# A nanobody against TmcE

An isoleucine sits among charged side chains on a helix of TmcE, a protein from Actinomycetes. This helix, a second helix and nearby loops form the site the nanobody faces.

Target sequence: MFETLKEVLVDKLEADPEEITPEATVEDAGLDSLSIVELSIILEKDHAIAITDDELLAAPTIGDMARLMEERNAAL

Starting nanobody: QVQLQESGGGLVQAGGSLRLSCAASGSFSHVLETDWDRQAPGKQRELVATIYRKGSTEYADSVKGRFTISRDNAKNTVYLQMNSLKPEDTAVYYCNALILMEDGSRVDYWGQGTQVTVSS

Every structure and outcome here comes from computer prediction, with nothing measured in a lab. Each design is built on, and compared with, the best one up to that point, called the working design. Numbering runs sequentially along each chain rather than following an antibody scheme, and residues belong to the nanobody unless marked as the target's.

## CDR2 and the target's acidic residues

Arg53 forms salt bridges with target Asp32 and Glu38, hydrogen-bonds to target Ser35 and lies against target Leu34. Arg106 meets target Ile41 and Asp53. What do Arg53 to Leu and Arg106 to Gln do to the strength of the complex?

Result: They are predicted to weaken it. No reliable binding pose emerges. Both substitutions take a positive charge away from acidic partners, and either could be responsible.

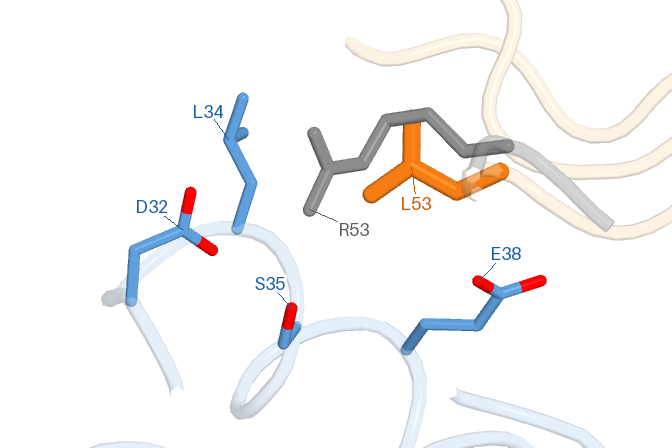
Arg53 to Leu near target Asp32, Leu34, Ser35 and Glu38, with the old side chain gray, the new one orange and target residues blue. In every panel, a dashed line is a polar contact in that particular model; a bond that most other predictions lack is treated as absent in the text.

Tyr52 rests against target Lys12. Ser56 touches that lysine too, and hydrogen-bonds to target Glu14 and the backbone of target Asp11. Do Tyr52 to His and Ser56 to Asn make a stronger binder or a weaker one?

Result: A weaker one, by prediction, with an uncertain pose. Histidine may cover the lysine less well, or asparagine may crowd the neighboring loop.

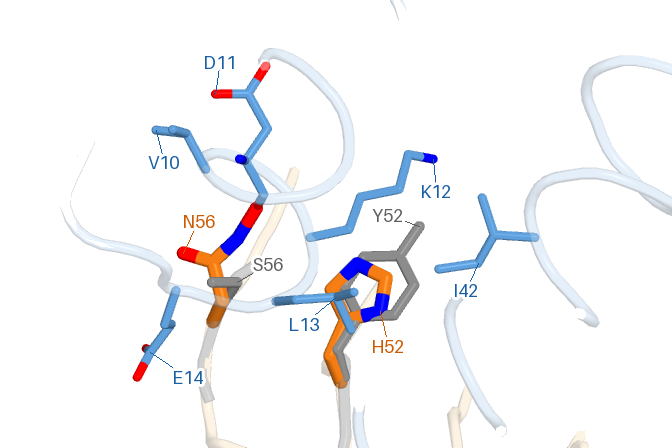
Tyr52 to His and Ser56 to Asn near target Asp11, Lys12 and Glu14.

At those same contacts, what is the call on Tyr52 to Phe with Ser56 to Asp: keep, cut or indifferent?

Result: Cut; predicted binding worsens greatly. The nanobody cannot be placed with confidence. Aspartate may be repelled by target Asp11 and Glu14, though the loss of the tyrosine hydroxyl could also matter.

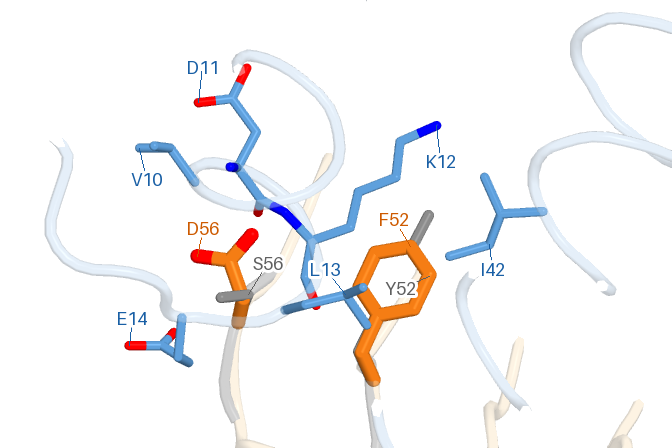
Tyr52 to Phe and Ser56 to Asp, overlaid on the earlier pose, near target Asp11, Lys12 and Glu14.

Arg53 spans target Asp32 and Glu38. Does Arg53 to Lys push affinity up or down?

Result: Far down, in the prediction, with no dependable pose. Positive charge alone seems insufficient. Arginine's broad, flat guanidinium group can engage several partners at once, which lysine's compact amine probably cannot match here.

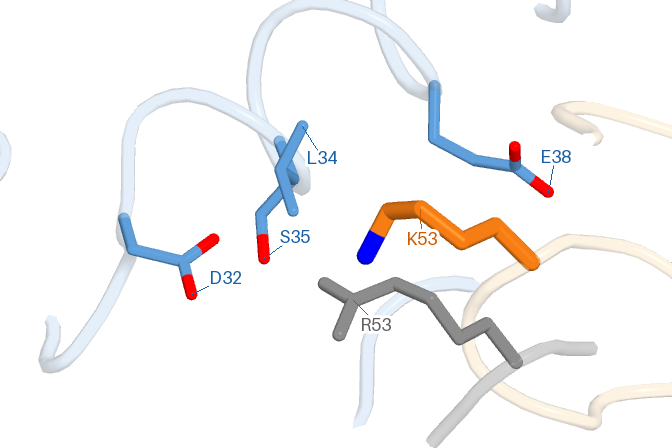
Arg53 to Lys near target Asp32, Ser35 and Glu38.

## Around the target's Ile41, Ile42 and Lys45

Glu33 in CDR1 forms a salt bridge with target Lys45, while Ser56 hydrogen-bonds to target Asp11 and Glu14. True or false: Glu33 to Ile with Ser56 to Ala would favor binding.

Result: True, as modelled, and this becomes the working design. Ile33 just grazes target Ile41 and Ile42. Ala56 keeps the contact with target Lys12 and the backbone hydrogen bond to target Glu14. A nonpolar residue may suit the two isoleucines, but the credit cannot be divided between the substitutions.

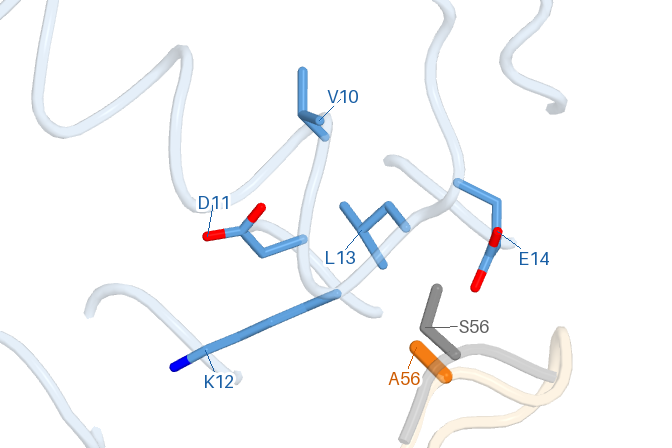
Ser56 to Ala near target Asp11, Lys12 and Glu14.

Leu98 in CDR3 sits against target Ile41. What is Leu98 to Arg likely to do to binding?

Result: The prediction is that it enhances it, and Arg98 joins the working design. Arginine still touches target Ile41, Ile33 settles against both target isoleucines, and Arg53 gains a backbone hydrogen bond to target Glu38. Arg98 makes no salt bridge, so the benefit may come from better seating of the whole interface.

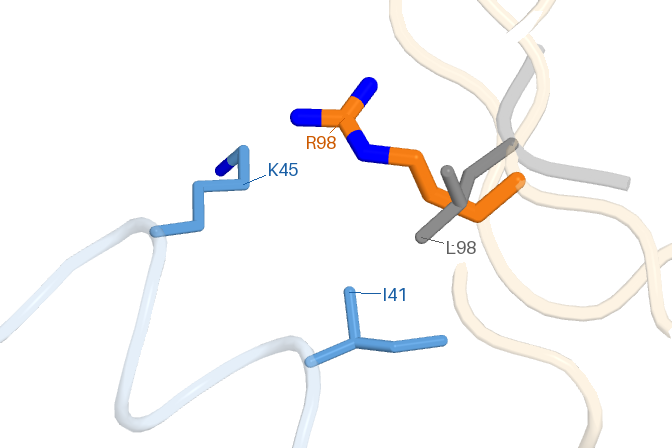
Leu98 to Arg near target Ile41 and Lys45.

Asp35 forms a salt bridge with target Lys45. What does Asp35 to Trp do to the strength of the complex?

Result: It is predicted to weaken it severely, leaving no credible pose. The lysine loses its acidic partner, and the bulky indole may not fit.

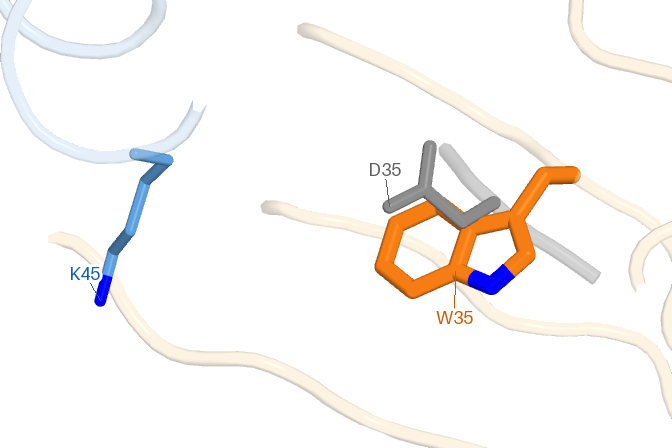
Asp35 to Trp near target Lys45.

## The target's Lys12 and the helix beside it

Tyr52 now touches target Lys12 and Ile42, and Glu58 forms a salt bridge with that lysine. Do Tyr52 to Asp and Glu58 to Asn give a stronger binder or a weaker one?

Result: A much weaker one is predicted, and its placement is unresolved. Moving the acid to position 52 apparently cannot make up for losing both the ring and the original ion pair.

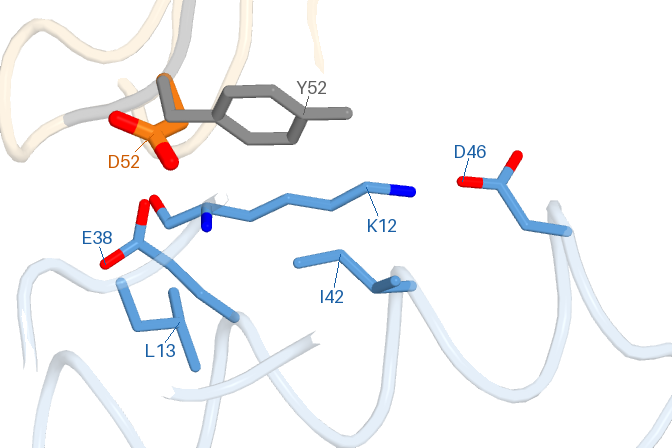
Tyr52 to Asp, overlaid on the earlier pose, near target Lys12 and Ile42.

Ala56 touches target Lys12 and makes a backbone hydrogen bond to target Glu14. Arg106 lies along target Val37 and Ile41 and hydrogen-bonds to target Ser40. Keep, cut or indifferent on Ala56 to Leu with Arg106 to Val?

Result: Cut; computed binding worsens. Leu56 touches target Lys12 and Glu14 but loses the hydrogen bond, and Val106 reaches only target Ile41. Leu32 gains contact with that isoleucine and Tyr52 hydrogen-bonds to the lysine, but these gains seem not to compensate.

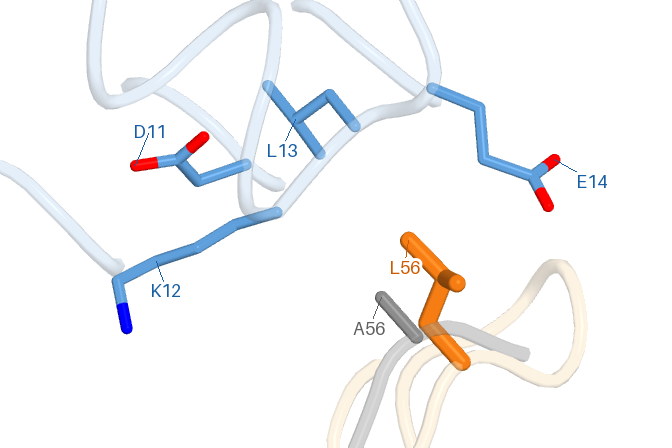
Ala56 to Leu near target Lys12 and Glu14.

Leu32 lies against target Val37 and Glu38, and Tyr52 against target Lys12 and Ile42. Do Leu32 to Thr and Tyr52 to Trp move affinity up or down?

Result: Predicted affinity drops sharply, and the pose is unreliable. Threonine offers less nonpolar surface, while tryptophan may be too large for its slot.

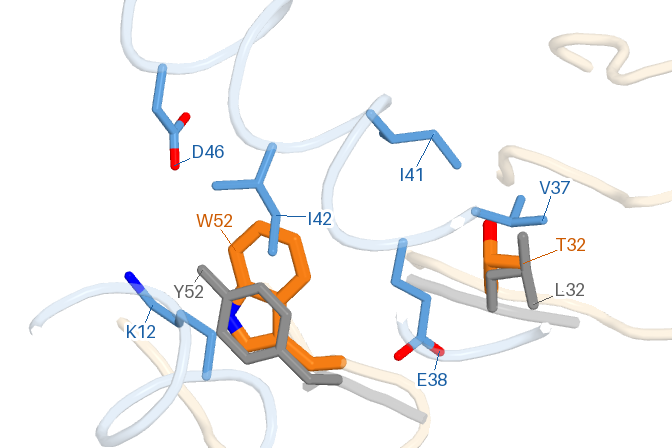
Leu32 to Thr and Tyr52 to Trp near target Lys12, Val37, Glu38 and Ile42.

Ile33 contacts target Ile41 and Ile42, and Arg106 contacts target Val37, Ser40 and Ile41. True or false: Ile33 to Leu with Arg106 to Lys would favor binding.

Result: False; the pair is predicted to disfavor it. Lys106 keeps the nonpolar contacts and trades the hydrogen bond for a salt bridge with target Asp53, and Leu32 reaches target Ile41. However, Leu33 only brushes the isoleucines, and Arg53 loses its backbone hydrogen bond. A looser fit at position 33 is a plausible cause.

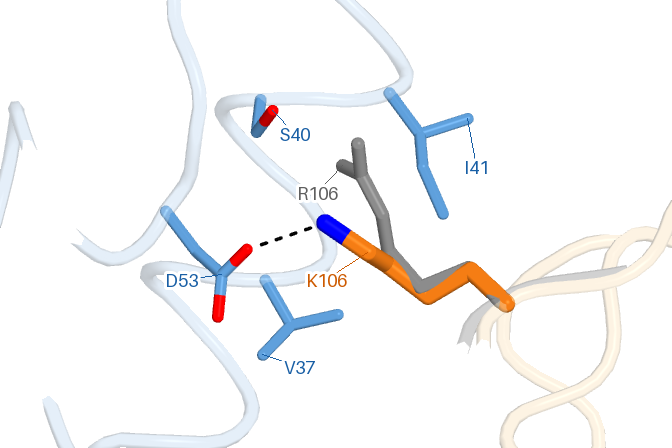
Arg106 to Lys near target Val37, Ser40, Ile41 and Asp53.

Tyr52 and Glu58 both engage target Lys12. What are Tyr52 to Ile and Glu58 to Asp likely to do to binding?

Result: They are expected to diminish it greatly, and no clear pose appears. Isoleucine lacks a flat ring for the lysine to lie against, and the shorter acid may not reach it.

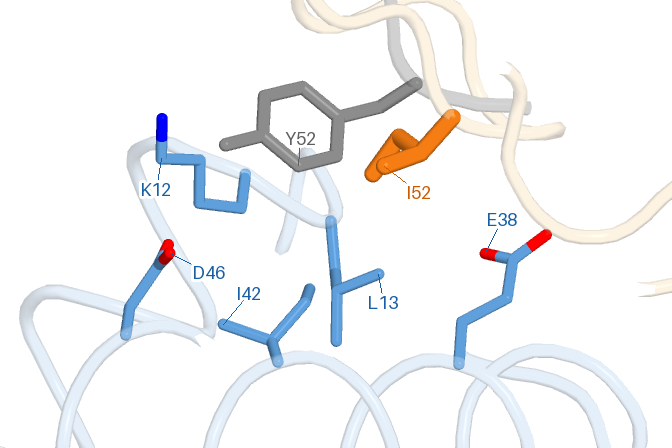
Tyr52 to Ile near target Lys12 and Ile42.

## CDR3 and the target's Asp53

Arg106 meets target Val37, Ser40 and Ile41, whereas Asp108 has no consistent partner on the target. What do Arg106 to Lys and Asp108 to Asn do to the strength of the complex?

Result: They strengthen it in the prediction, and both enter the working design. Lys106 lies along target Val37 and Ile41 and forms a salt bridge with target Asp53. Asn108 still makes no lasting contact, though removing a negative charge may help against an acidic target. Neither substitution is tested alone, but this outcome casts further suspicion on Leu33 in the earlier pairing.

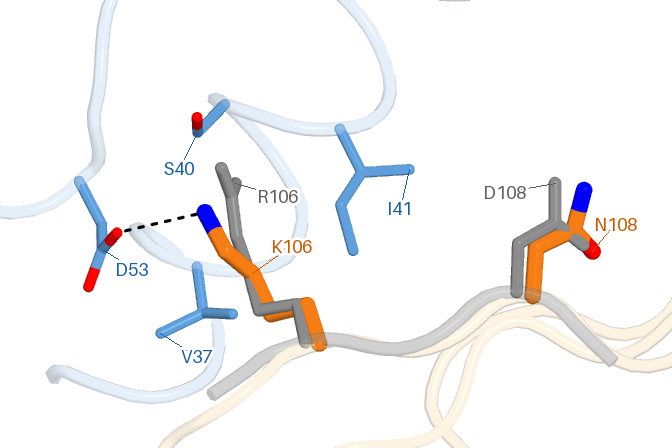
Arg106 to Lys and Asp108 to Asn, with target Val37, Ser40, Ile41 and Asp53.

## The target's Glu38 and its neighbors

Arg53 holds its salt bridges with target Asp32 and Glu38 and also meets target Leu34 and Ser35. Is the Arg53 to Tyr variant a stronger binder or a weaker one?

Result: A weaker one, as computed. Tyr53 hydrogen-bonds to target Asp32, lies against target Leu34, Ser35 and Glu38, and keeps the backbone hydrogen bond. Ile33 also gains contact with target Glu38. The ring seems to replace some of arginine's flat surface, but it cannot form salt bridges.

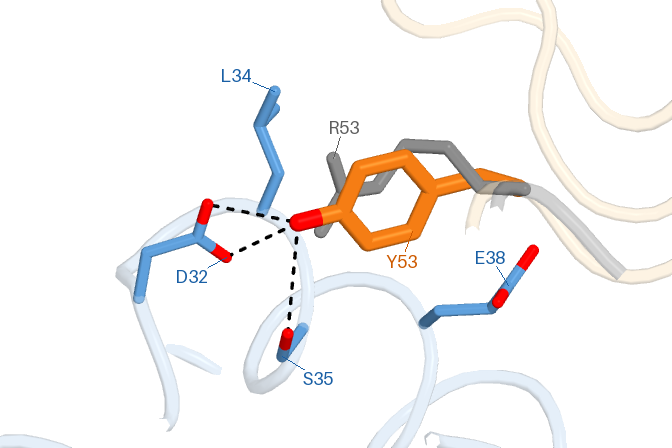
Arg53 to Tyr near target Asp32, Leu34, Ser35 and Glu38.

Ile33 sits on target Ile41 and Ile42, and Arg98 now touches target Ile41 and Lys45. Keep, cut or indifferent on Ile33 to Glu with Arg98 to Leu, which restore the starting residues?

Result: Cut; predicted binding is far worse. Glu33 regains its salt bridge with target Lys45, but Asp35 loses its own, and Leu98 touches only target Ile41. Arg53's backbone hydrogen bond and Glu58's contact with target Lys12 also disappear, suggesting that these two positions help seat the rest of the interface.

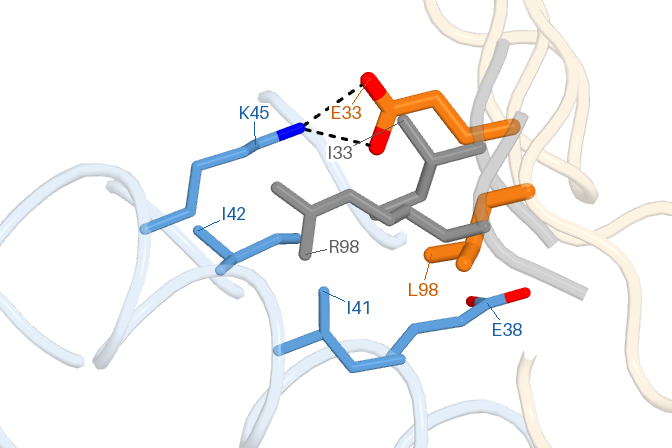
Ile33 to Glu and Arg98 to Leu near target Ile41, Ile42 and Lys45.

Tyr52 touches target Lys12 and Ile42, next to Arg53 and its acidic partners. Do Tyr52 to Glu and Arg53 to Tyr push affinity up or down?

Result: Steeply down, by prediction, with no trustworthy pose. Tyr53 alone retains a pose, so Glu52 probably adds to the damage, perhaps by putting charge beside target Ile42 and Glu38.

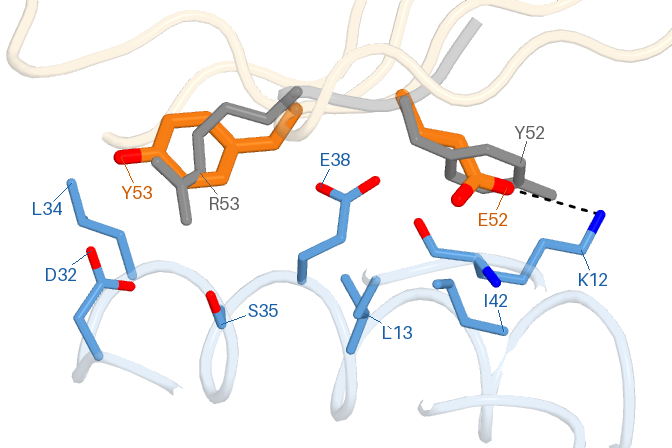
Tyr52 to Glu and Arg53 to Tyr near target Lys12, Asp32, Glu38 and Ile42.

Leu32 rests against target Glu38, and Gly55 lightly touches target Glu14. True or false: Leu32 to Gln with Gly55 to Ser would favor binding.

Result: False; they are predicted to disfavor it strongly. Gln32 finds no stable contact, and Ser55 remains marginal. Ile33 now lies against target Glu38, while Arg53 no longer fits as closely against it. Leucine may help organize this patch, although replacing glycine could also strain CDR2.

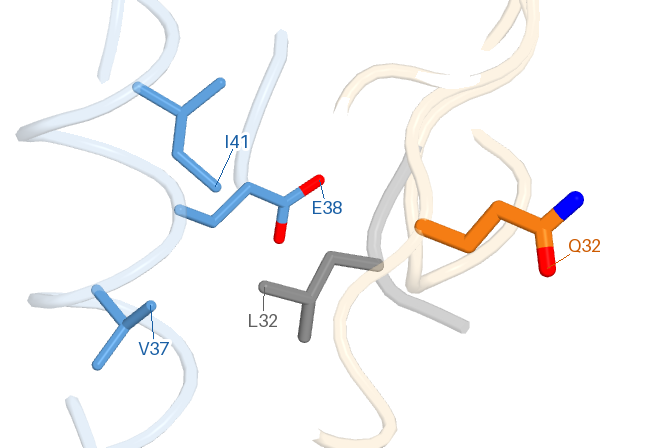
Leu32 to Gln near target Val37, Glu38 and Ile41.

Tyr52 covers target Lys12 and Ile42, and Arg53 links target Asp32 and Glu38. What are Tyr52 to Asn and Arg53 to Trp likely to do to binding?

Result: They are expected to diminish it markedly, and the pose is undetermined. Losing both the ring at position 52 and the charge at position 53 probably leaves CDR2 poorly anchored.

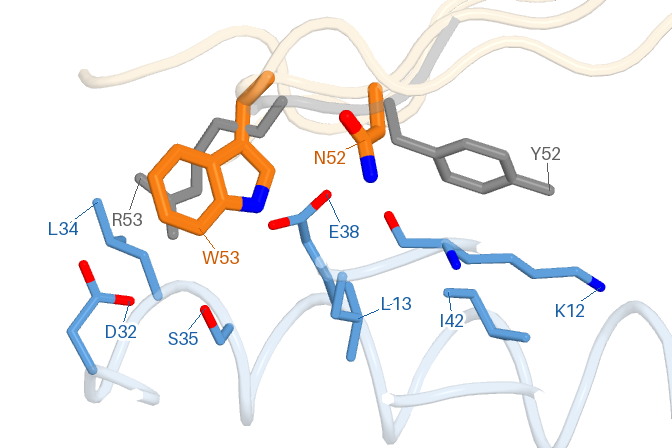
Tyr52 to Asn and Arg53 to Trp, overlaid on the earlier pose, near target Lys12, Asp32, Glu38 and Ile42.

## The whole interface

The best design carries Glu33 to Ile, Ser56 to Ala, Leu98 to Arg, Arg106 to Lys and Asp108 to Asn. It is predicted to bind far better than the starting nanobody, though confidence in its modelled interface is only moderate.

Final nanobody: QVQLQESGGGLVQAGGSLRLSCAASGSFSHVLITDWDRQAPGKQRELVATIYRKGATEYADSVKGRFTISRDNAKNTVYLQMNSLKPEDTAVYYCNARILMEDGSKVNYWGQGTQVTVSS

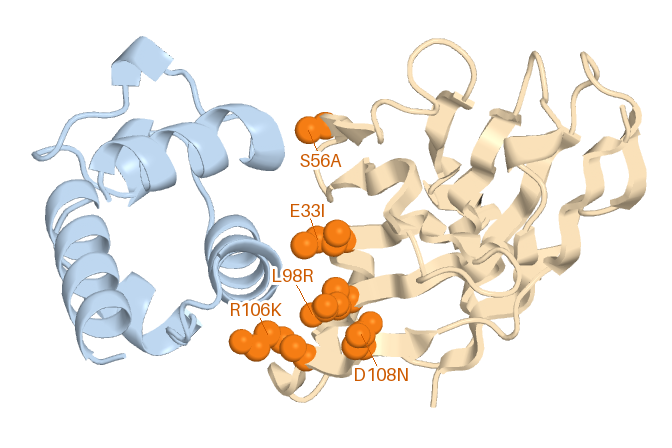
The final complex, with the target pale blue, the nanobody pale orange and the side chains that differ from the start as orange spheres.

The predictions favor arginine at position 53, facing target Asp32 and Glu38, and an acid at position 35, facing target Lys45. Around target Ile41 and Ile42, they favor isoleucine at 33 and arginine at 98. Only positions 35, 53 and 98 are tested singly, so the remaining preferences are more tentative.

Near target Lys12, the favored designs have tyrosine at 52, a small alanine at 56 and glutamate at 58. Along the helix, they have leucine at 32 and a long, basic side chain at 106 that can cross target Val37 and Ile41 to reach target Asp53, with lysine there accompanied by a neutral Asn108.

The predictions argue against replacing Arg53, even with lysine, and against tryptophan at 35. Designs that replace Tyr52, enlarge position 56 or make position 32 polar also fare worse, always alongside another substitution.